Tuning an antibody Fv against ribosomal protein bS20

The target was small ribosomal subunit protein bS20 from a Gemmatimonadota bacterium: MPQIKSAKKRQRQTESRTLRNKEHRSQLRSAIKKVRGAATKDEATAALKQAEVLIDRAAGKNLIHRNAANRQKSRLHKAVTNKA

The starting binder was an antibody Fv, numbered here sequentially along each chain: VH: EVKLVESGGGLVQPGGSLRLSCATSGFTFSNADMAWVRQPPGKALEWLAFIGPYSSGGTTDYSASVKGRFTISRDNSQSILYLQMNTLRAEDSATYYCAREGNDDDGLAYWGQGTLVTVSA VL: QVLMTQTPLSLPVSLGDQASISCRSSQSLLKYEFFITFEWYLQKPGQSPKLLIYKISNRASGVPDRFSGSGSGTDFTLKISRVEAEDLGVYYCFQSTLSTDTFGGGTKLEIK

The predicted pose of the binder on its target:
Amino acid sequence: MPQIKSAKKRQRQTESRTLRNKEHRSQLRSAIKKVRGAATKDEATAALKQAEVLIDRAAGKNLIHRNAANRQKSRLHKAVTNKA
Amino acid sequence: EVKLVESGGGLVQPGGSLRLSCATSGFTFSNADMAWVRQPPGKALEWLAFIGPYSSGGTTDYSASVKGRFTISRDNSQSILYLQMNTLRAEDSATYYCAREGNDDDGLAYWGQGTLVTVSA
Amino acid sequence: QVLMTQTPLSLPVSLGDQASISCRSSQSLLKYEFFITFEWYLQKPGQSPKLLIYKISNRASGVPDRFSGSGSGTDFTLKISRVEAEDLGVYYCFQSTLSTDTFGGGTKLEIK
Repeated sequence: MPQIKSAKKRQRQTESRTLRNKEHRSQLRSAIKKVRGAATKDEATAALKQAEVLIDRAAGKNLIHRNAANRQKSRLHKAVTNKA
Repeated sequence: EVKLVESGGGLVQPGGSLRLSCATSGFTFSNADMAWVRQPPGKALEWLAFIGPYSSGGTTDYSASVKGRFTISRDNSQSILYLQMNTLRAEDSATYYCAREGNDDDGLAYWGQGTLVTVSA
Repeated sequence: QVLMTQTPLSLPVSLGDQASISCRSSQSLLKYEFFITFEWYLQKPGQSPKLLIYKISNRASGVPDRFSGSGSGTDFTLKISRVEAEDLGVYYCFQSTLSTDTFGGGTKLEIK
């Protein structure tokens, strides 16, 4: 099998993607927590914009399914709208 | 006080069409995620479709069993959810429920009483 | 499509017994742990379904603490610590975490 070098390259690329994906998930989790934990509607609204960007980015990278991403954006918007 | 009332069910021939309505009150309909779920007599619940608020992009999604034949829609001015059902088949015979998601990822927290659709020749 | 498999299909019990109902998804839900939308519903005879548990383990408003949910990944469980007559009916699990929403096939809780 003349692909021993190719297999090592694929392994390094997979490990790098796994690390970047973990970082994206951590950023996304933090952004969602910021929206839901905001004390006021104004704070939640500001945080929502960033969370939506990260959700859309994650869907574009296939880290989450597009329907799941759309569903989560809808749920976050509803959470913000219902804050006092 | 949240109220969901389905209507528009009835007897229809295969290949026919029906439009179901879900009249809503007791909440701000324009901000709600809404769904349709059906249950054939004596059988399990089957999720069919959802529609999100227009402020979140108005996204829809469908189960494979109805995609291309059924269309979920909403009229925010009247606070009514719709299901347009085309190309009906005997397998579509069921009680159809309107449901609303809760405000904080609470699942399908509110359900209507259902409307019966019977598809037979 | 995500398949949700419930066991058992029928669960005969005596009042006061503990009951346990399992739901297995064909795909892991762990990937989206911060989005988890997994619920249990009860449908009593002649009634519409009613939300019992959301986000795996949170009881909906008005649900007694004898109901508890647990699980992760592919395996989820609903437990009823002491079954009462009002608990009888069909239980459904539901996921809306993955690309399409899916109910389980149901578990009928009935008197032995």

The site was mostly helical and had two chemical characters. Target R71, R75 and K78 formed a basic stretch, met by heavy-chain D33 and E101 and light-chain D101. Target L28, I32 and I64 formed a hydrophobic patch, covered by light-chain Y32, F34 and F35 in CDR-L1. All structures and outcomes here were computed rather than measured, and real binding may differ.

1. The first variant combined light-chain E33D, F35L and S96G. Computationally, it bound comparably to the starting design, which remained the current lead. Light-chain D33 kept the salt bridge to target R29 and added one to R25. The leucine still met target I64 and Q72 but lost I32 and a backbone hydrogen bond to Q72, while the glycine gave up a hydrogen bond to R75. Gains and losses may have cancelled.

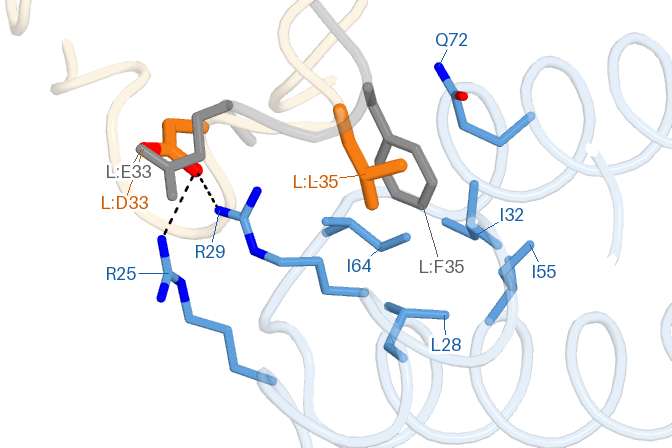
Light-chain F35L and E33D near target R25, R29, I32, I64 and Q72, with old side chains gray, new ones orange and target residues blue. In every panel, a dashed line is a polar contact in that particular model; the text counts only contacts that most of the models share.

2. With heavy-chain S55Y and light-chain F34V, the binder was predicted to bind less avidly than the current lead. The CDR-H2 serine had hydrogen-bonded to target H77, and the phenylalanine had rested against L28, R29 and I32. The variant could not be placed reliably, so crowding by tyrosine and poorer coverage by valine remained guesses.

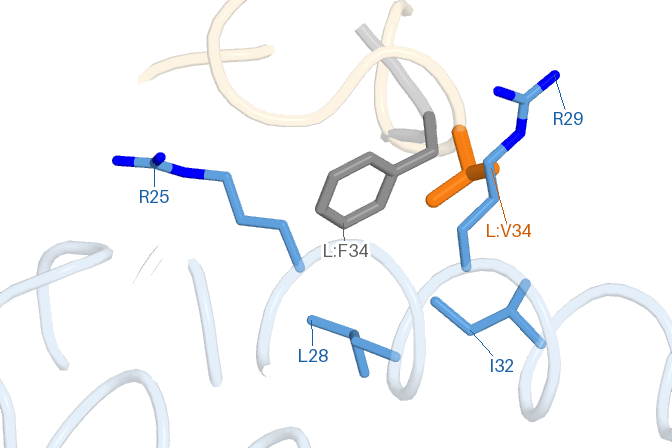
Light-chain F34V beside target R25, L28, R29 and I32.

3. The variant with heavy-chain S55H and light-chain T37Q was a weaker predicted binder than the current lead. The edits replaced the hydrogen-bond partners of target H77 and R75, respectively. Both new side chains were polar but larger, and may not have fitted the same geometry, although no dependable structure emerged to show this.

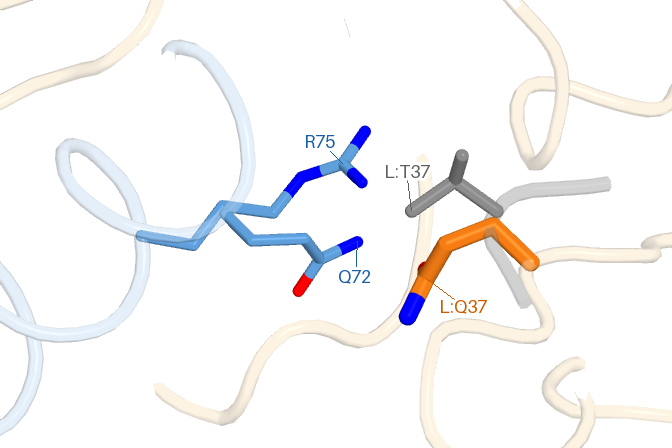
Light-chain T37Q beside target Q72 and R75.

4. I read heavy-chain S55T with light-chain F35Y as a loss for predicted binding. The phenylalanine had lain against target I32, I64 and Q72, where an added hydroxyl might be costly to bury, but the new arrangement was uncertain. Heavy-chain S55 had now been replaced in three unfavorable variants, which suggested a preference for serine without isolating it.

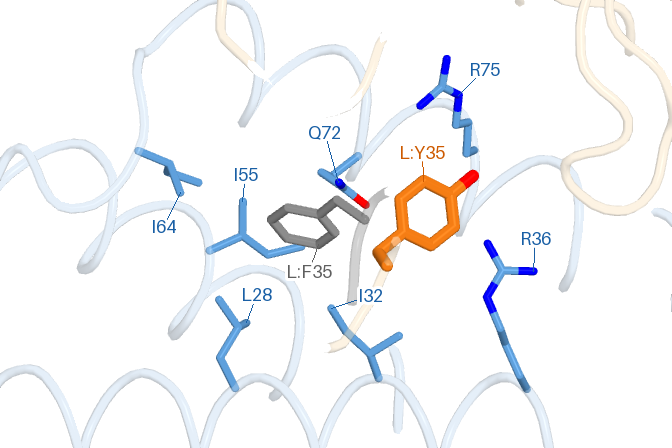
Light-chain F35Y among target L28, I32, I55, I64 and Q72.

5. When heavy-chain S56Y and light-chain S99T were made, the binder was expected to bind about equally well, and the current lead stayed. The tyrosine retained target S74 and H77, reached K73 and hydrogen-bonded to E52. The threonine only grazed target H65 and A68, however, and packing elsewhere against T81, I64 and R75 was lost, perhaps offsetting the wider reach.

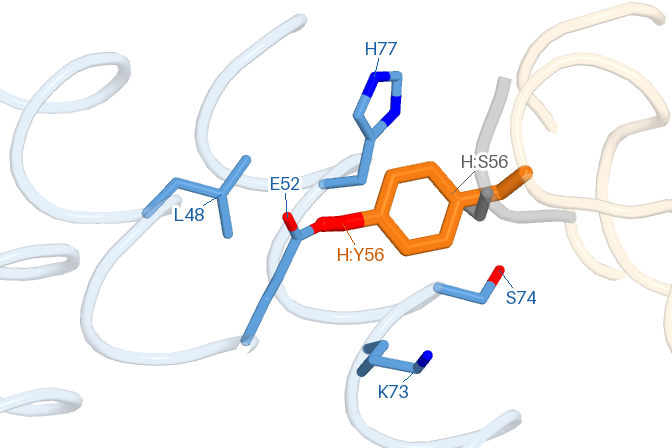
Heavy-chain S56Y near target E52, K73, S74 and H77.

6. Computationally, the binder carrying heavy-chain P53L and D105N bound far more favorably, and it became the current lead. The CDR-H2 proline had only brushed target S74, whereas leucine made a backbone hydrogen bond to it and lay against H77 and K78. Heavy-chain N31 and S56 also gained hydrogen bonds, to target N82 and S74 respectively. In CDR-H3, the new asparagine lost the aspartate's salt bridge to target R36 and its contact with R75. These changes pointed toward the leucine, with its freer backbone and longer nonpolar reach, but neither edit was tested alone.

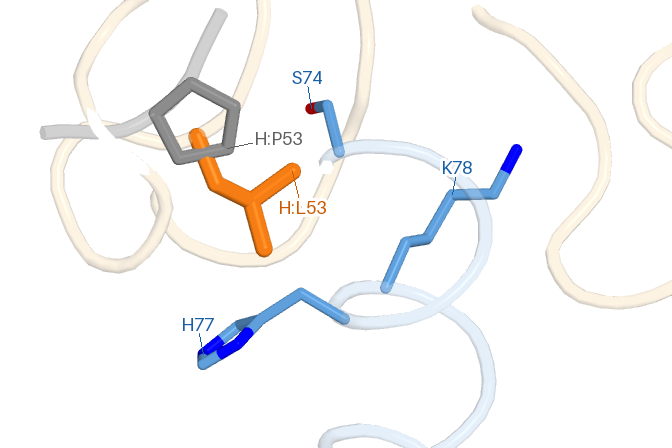
Heavy-chain P53L beside target S74, H77 and K78.

7. With heavy-chain G52E, S56G and D106L, the binder was predicted to bind far less avidly than the current lead. The aspartate had formed salt bridges with target R36 and K78, which leucine could not replace. The serine had hydrogen-bonded to target S74, and heavy-chain G52 had sat near that same residue, possibly with little room for glutamate. No trustworthy complex was obtained to separate these explanations.

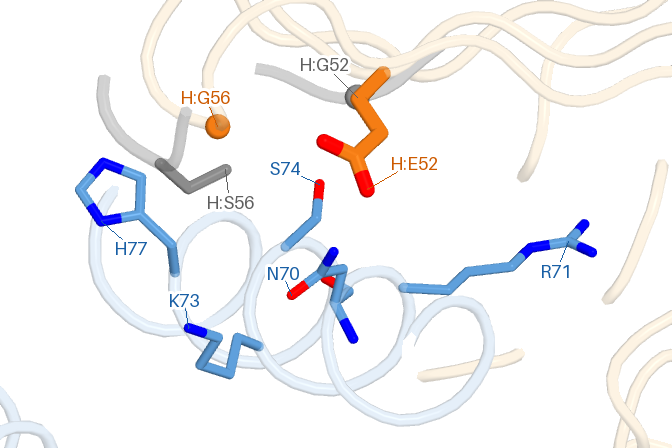
Heavy-chain S56G and G52E near target N70, R71, S74 and H77.

8. The variant with heavy-chain E101D and light-chain S96G was a much weaker predicted binder than the current lead. The CDR-H3 glutamate had bridged target R71, R75 and K78, and the serine had hydrogen-bonded to R75. The new contacts were unresolved. Since light-chain S96G had been tolerated in variant 1, albeit in different company, suspicion fell on the aspartate, which kept the charge but shortened its reach.

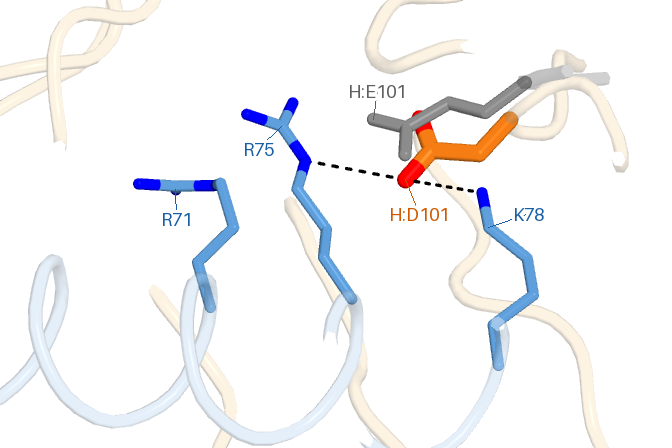
Heavy-chain E101D beside target R71, R75 and K78.

9. As I saw it, light-chain Y32F with D101P was a gain for predicted binding, and this variant became the current lead. The phenylalanine gave up a hydrogen bond to the backbone of target H65 but contacted R25 and L63 as well as I64. The proline traded a salt bridge with target R71 for packing, and the backbones of light-chain S96, L98 and S99 gained hydrogen bonds to that arginine. Proline may have shaped CDR-L3 around it, although either edit could have supplied the benefit.

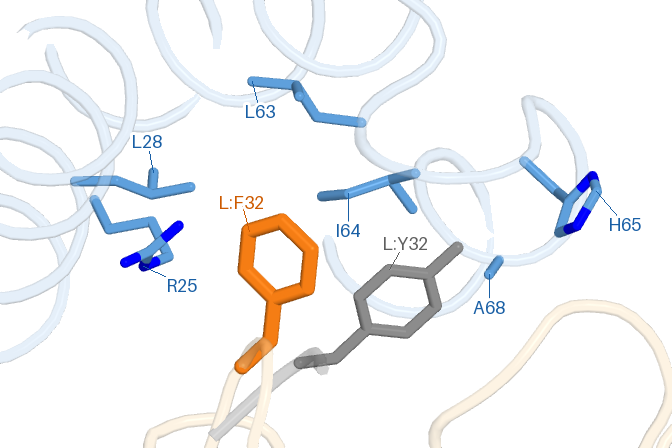
Light-chain Y32F near target R25, L63, I64 and H65.

10. Once heavy-chain S56T and T59S were made, the binder was expected to bind about as well as the current lead, and neither edit was kept. The new threonine stayed against target H77 but lost S74, while the new serine preserved contact with N70. The hydrogen bond from heavy-chain position 56 to target S74 therefore seemed dispensable.

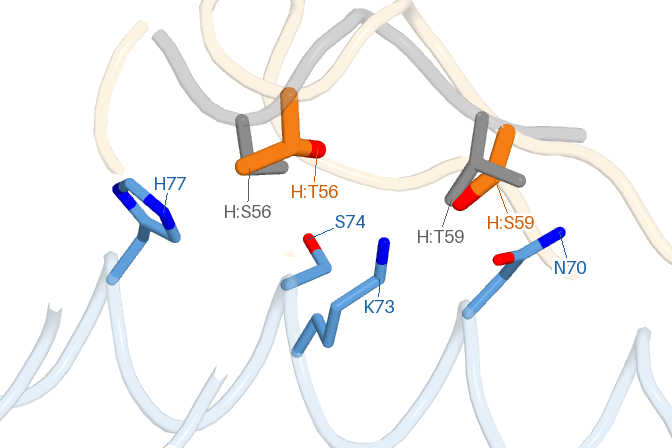
Heavy-chain S56T and T59S beside target N70, K73, S74 and H77.

11. Computationally, the binder carrying heavy-chain D33S and light-chain F35W bound comparably to the current lead, which was retained. Tryptophan met the same target residues as phenylalanine (L28, I32, I55, I64 and Q72), so the patch apparently accepted a larger ring. The serine lost the aspartate's hydrogen bond to target S74 and salt bridge to K78, hinting that this charge was not essential.

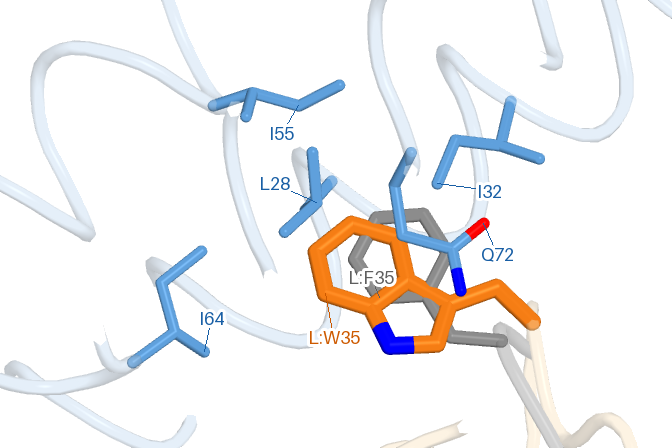
Light-chain F35W among target L28, I32, I55, I64 and Q72.

12. With heavy-chain N31V and D33E plus light-chain P101W, the binder was predicted to bind far less avidly than the current lead. The asparagine had touched target T81, the aspartate had engaged S74 and K78, and the proline had rested on R71. The longer glutamate or bulky tryptophan may have crowded this helix, but the modelled complex was too uncertain to tell.

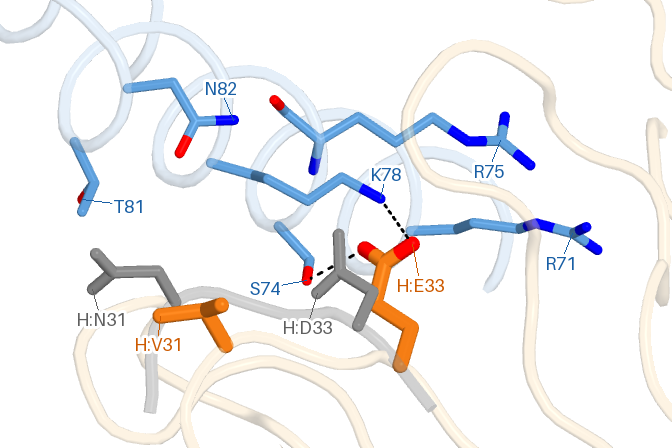
Heavy-chain D33E and N31V near target S74, K78, T81 and N82.

13. The variant with heavy-chain F50P and light-chain F34S and F35G was a far weaker predicted binder than the current lead. Heavy-chain position 50 lost its contacts with target R71 and S74. On the light chain, the serine kept only target I32, and the glycine merely skimmed Q72 where a ring had covered L28, I32, I55 and I64. Heavy-chain Y54 found new contacts with target E52, N70 and K73, but these apparently could not compensate for so much lost nonpolar packing.

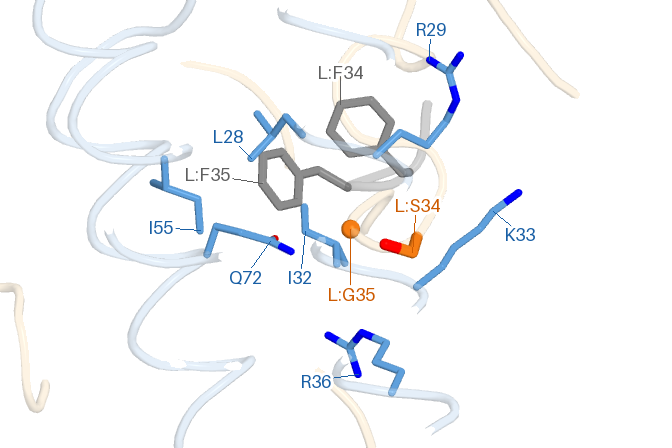
Light-chain F34S and F35G near target L28, R29, I32, I55 and Q72.

14. I read heavy-chain D33N with light-chain A60L and S99D as a gain for predicted binding, and all three entered the current lead. The asparagine kept the hydrogen bond to target S74 without the salt bridge to K78. The backbone of heavy-chain N105 now bonded to that lysine, and heavy-chain N103 switched to a backbone hydrogen bond with target N82. The leucine made no lasting target contact, and the aspartate repeated the serine's contacts with target H65 and R71. Its charge may have suited the basic surroundings, but the contacts did not clearly explain the gain.

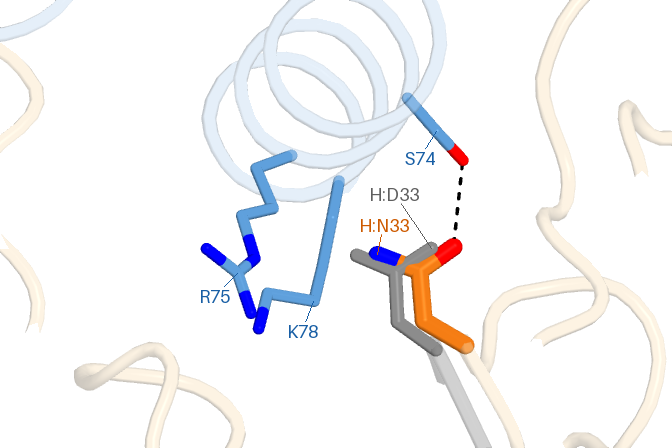
Heavy-chain D33N beside target S74, R75 and K78.

15. When heavy-chain N103D and light-chain T97L were made, the binder was expected to bind about equally well, leaving the current lead in place. Heavy-chain position 103 still held target N82 through its backbone, and light-chain position 97 stayed at the fringe of target A68, R71 and Q72. Neither side chain seemed to contribute much.

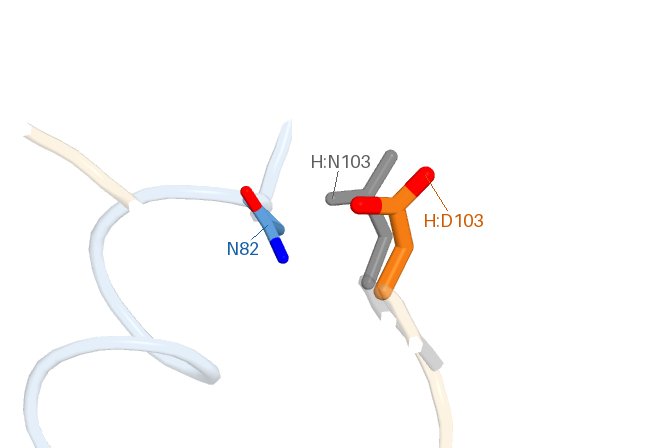
Heavy-chain N103D beside target N82.

16. Computationally, the binder carrying heavy-chain N33H with light-chain F35Q and T97D bound less favorably than the current lead. Glutamine abandoned the phenylalanine's place against target I32, I55, I64 and Q72 and lay against R36. Histidine added contacts with target S74, R75 and K78, but heavy-chain L53 lost its hold on target S74 and H77. The aspartate stayed peripheral. Uncovering the hydrophobic patch and disturbing CDR-H2 were both plausible costs.

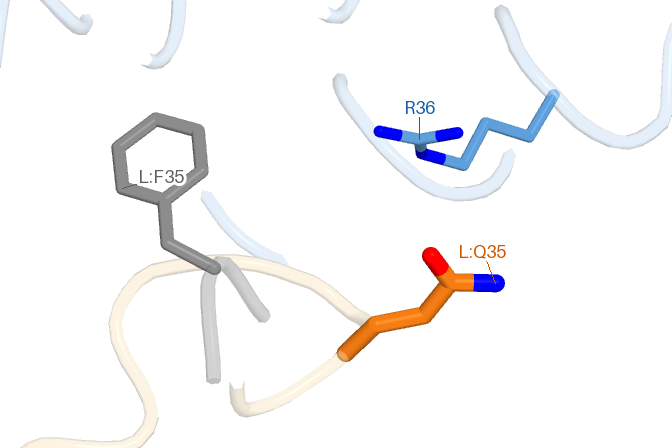
Light-chain F35Q near target R36, with the old binder superimposed on the new pose.

17. With heavy-chain N31S and Y54V plus light-chain F34P, the binder was predicted to bind much as before, and the edits were not kept. The serine loosened contact with target T81 and the valine lost H77, although heavy-chain S55 gained a hydrogen bond to that histidine. Proline still covered target L28 and R29 but not I32, suggesting that light-chain position 34 did not require an aromatic ring.

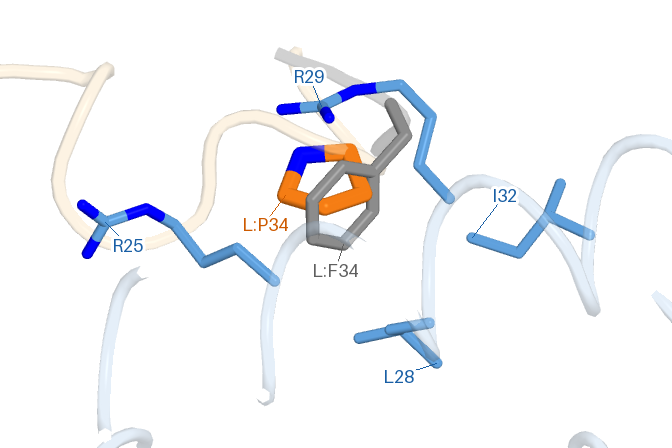
Light-chain F34P beside target R25, L28, R29 and I32.

The best design was variant 14, which was predicted to bind far better than the start and had a confidently modelled interface. It carried heavy-chain D33N, P53L and D105N with light-chain Y32F, A60L, S99D and D101P.

Its sequence was: VH: EVKLVESGGGLVQPGGSLRLSCATSGFTFSNANMAWVRQPPGKALEWLAFIGLYSSGGTTDYSASVKGRFTISRDNSQSILYLQMNTLRAEDSATYYCAREGNDNDGLAYWGQGTLVTVSA VL: QVLMTQTPLSLPVSLGDQASISCRSSQSLLKFEFFITFEWYLQKPGQSPKLLIYKISNRLSGVPDRFSGSGSGTDFTLKISRVEAEDLGVYYCFQSTLDTPTFGGGTKLEIK

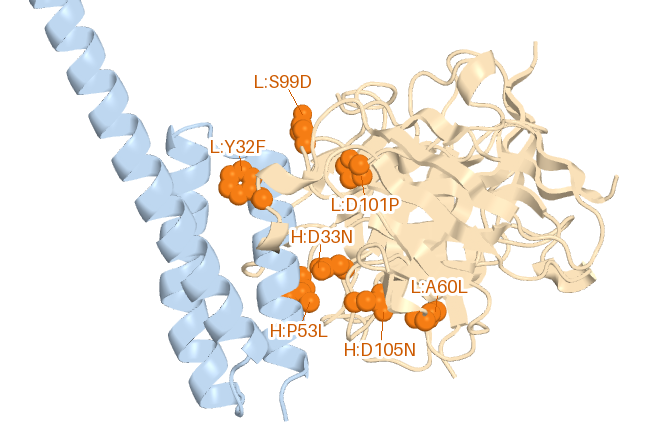
The whole final complex, with the target pale blue, the binder pale orange and side chains that differ from the start as orange spheres.

On the target's hydrophobic patch, the predictions favored nonpolar cover from light-chain F32, F34 and F35. Light-chain position 35 appeared to need a sizeable hydrophobic side chain: leucine and tryptophan were tolerated, whereas glycine, glutamine and tyrosine appeared only in unfavorable variants.

Along the basic surface, they favored keeping heavy-chain E101 and D106 against target R36, R75 and K78, but not every salt bridge was needed. Target R71 was well served by heavy-chain F50 and D61, light-chain P101 and the CDR-L3 backbone. Near target S74, H77 and K78, the preferred arrangement was leucine at heavy-chain position 53 and a short polar side chain at 33.

The predictions argued against stripping the nonpolar cover, shortening heavy-chain E101, making heavy-chain D106 nonpolar, or adding bulk at heavy-chain positions 33, 52 and 55 or light-chain positions 37 and 101. Because every variant combined edits, each of these preferences remained an inference.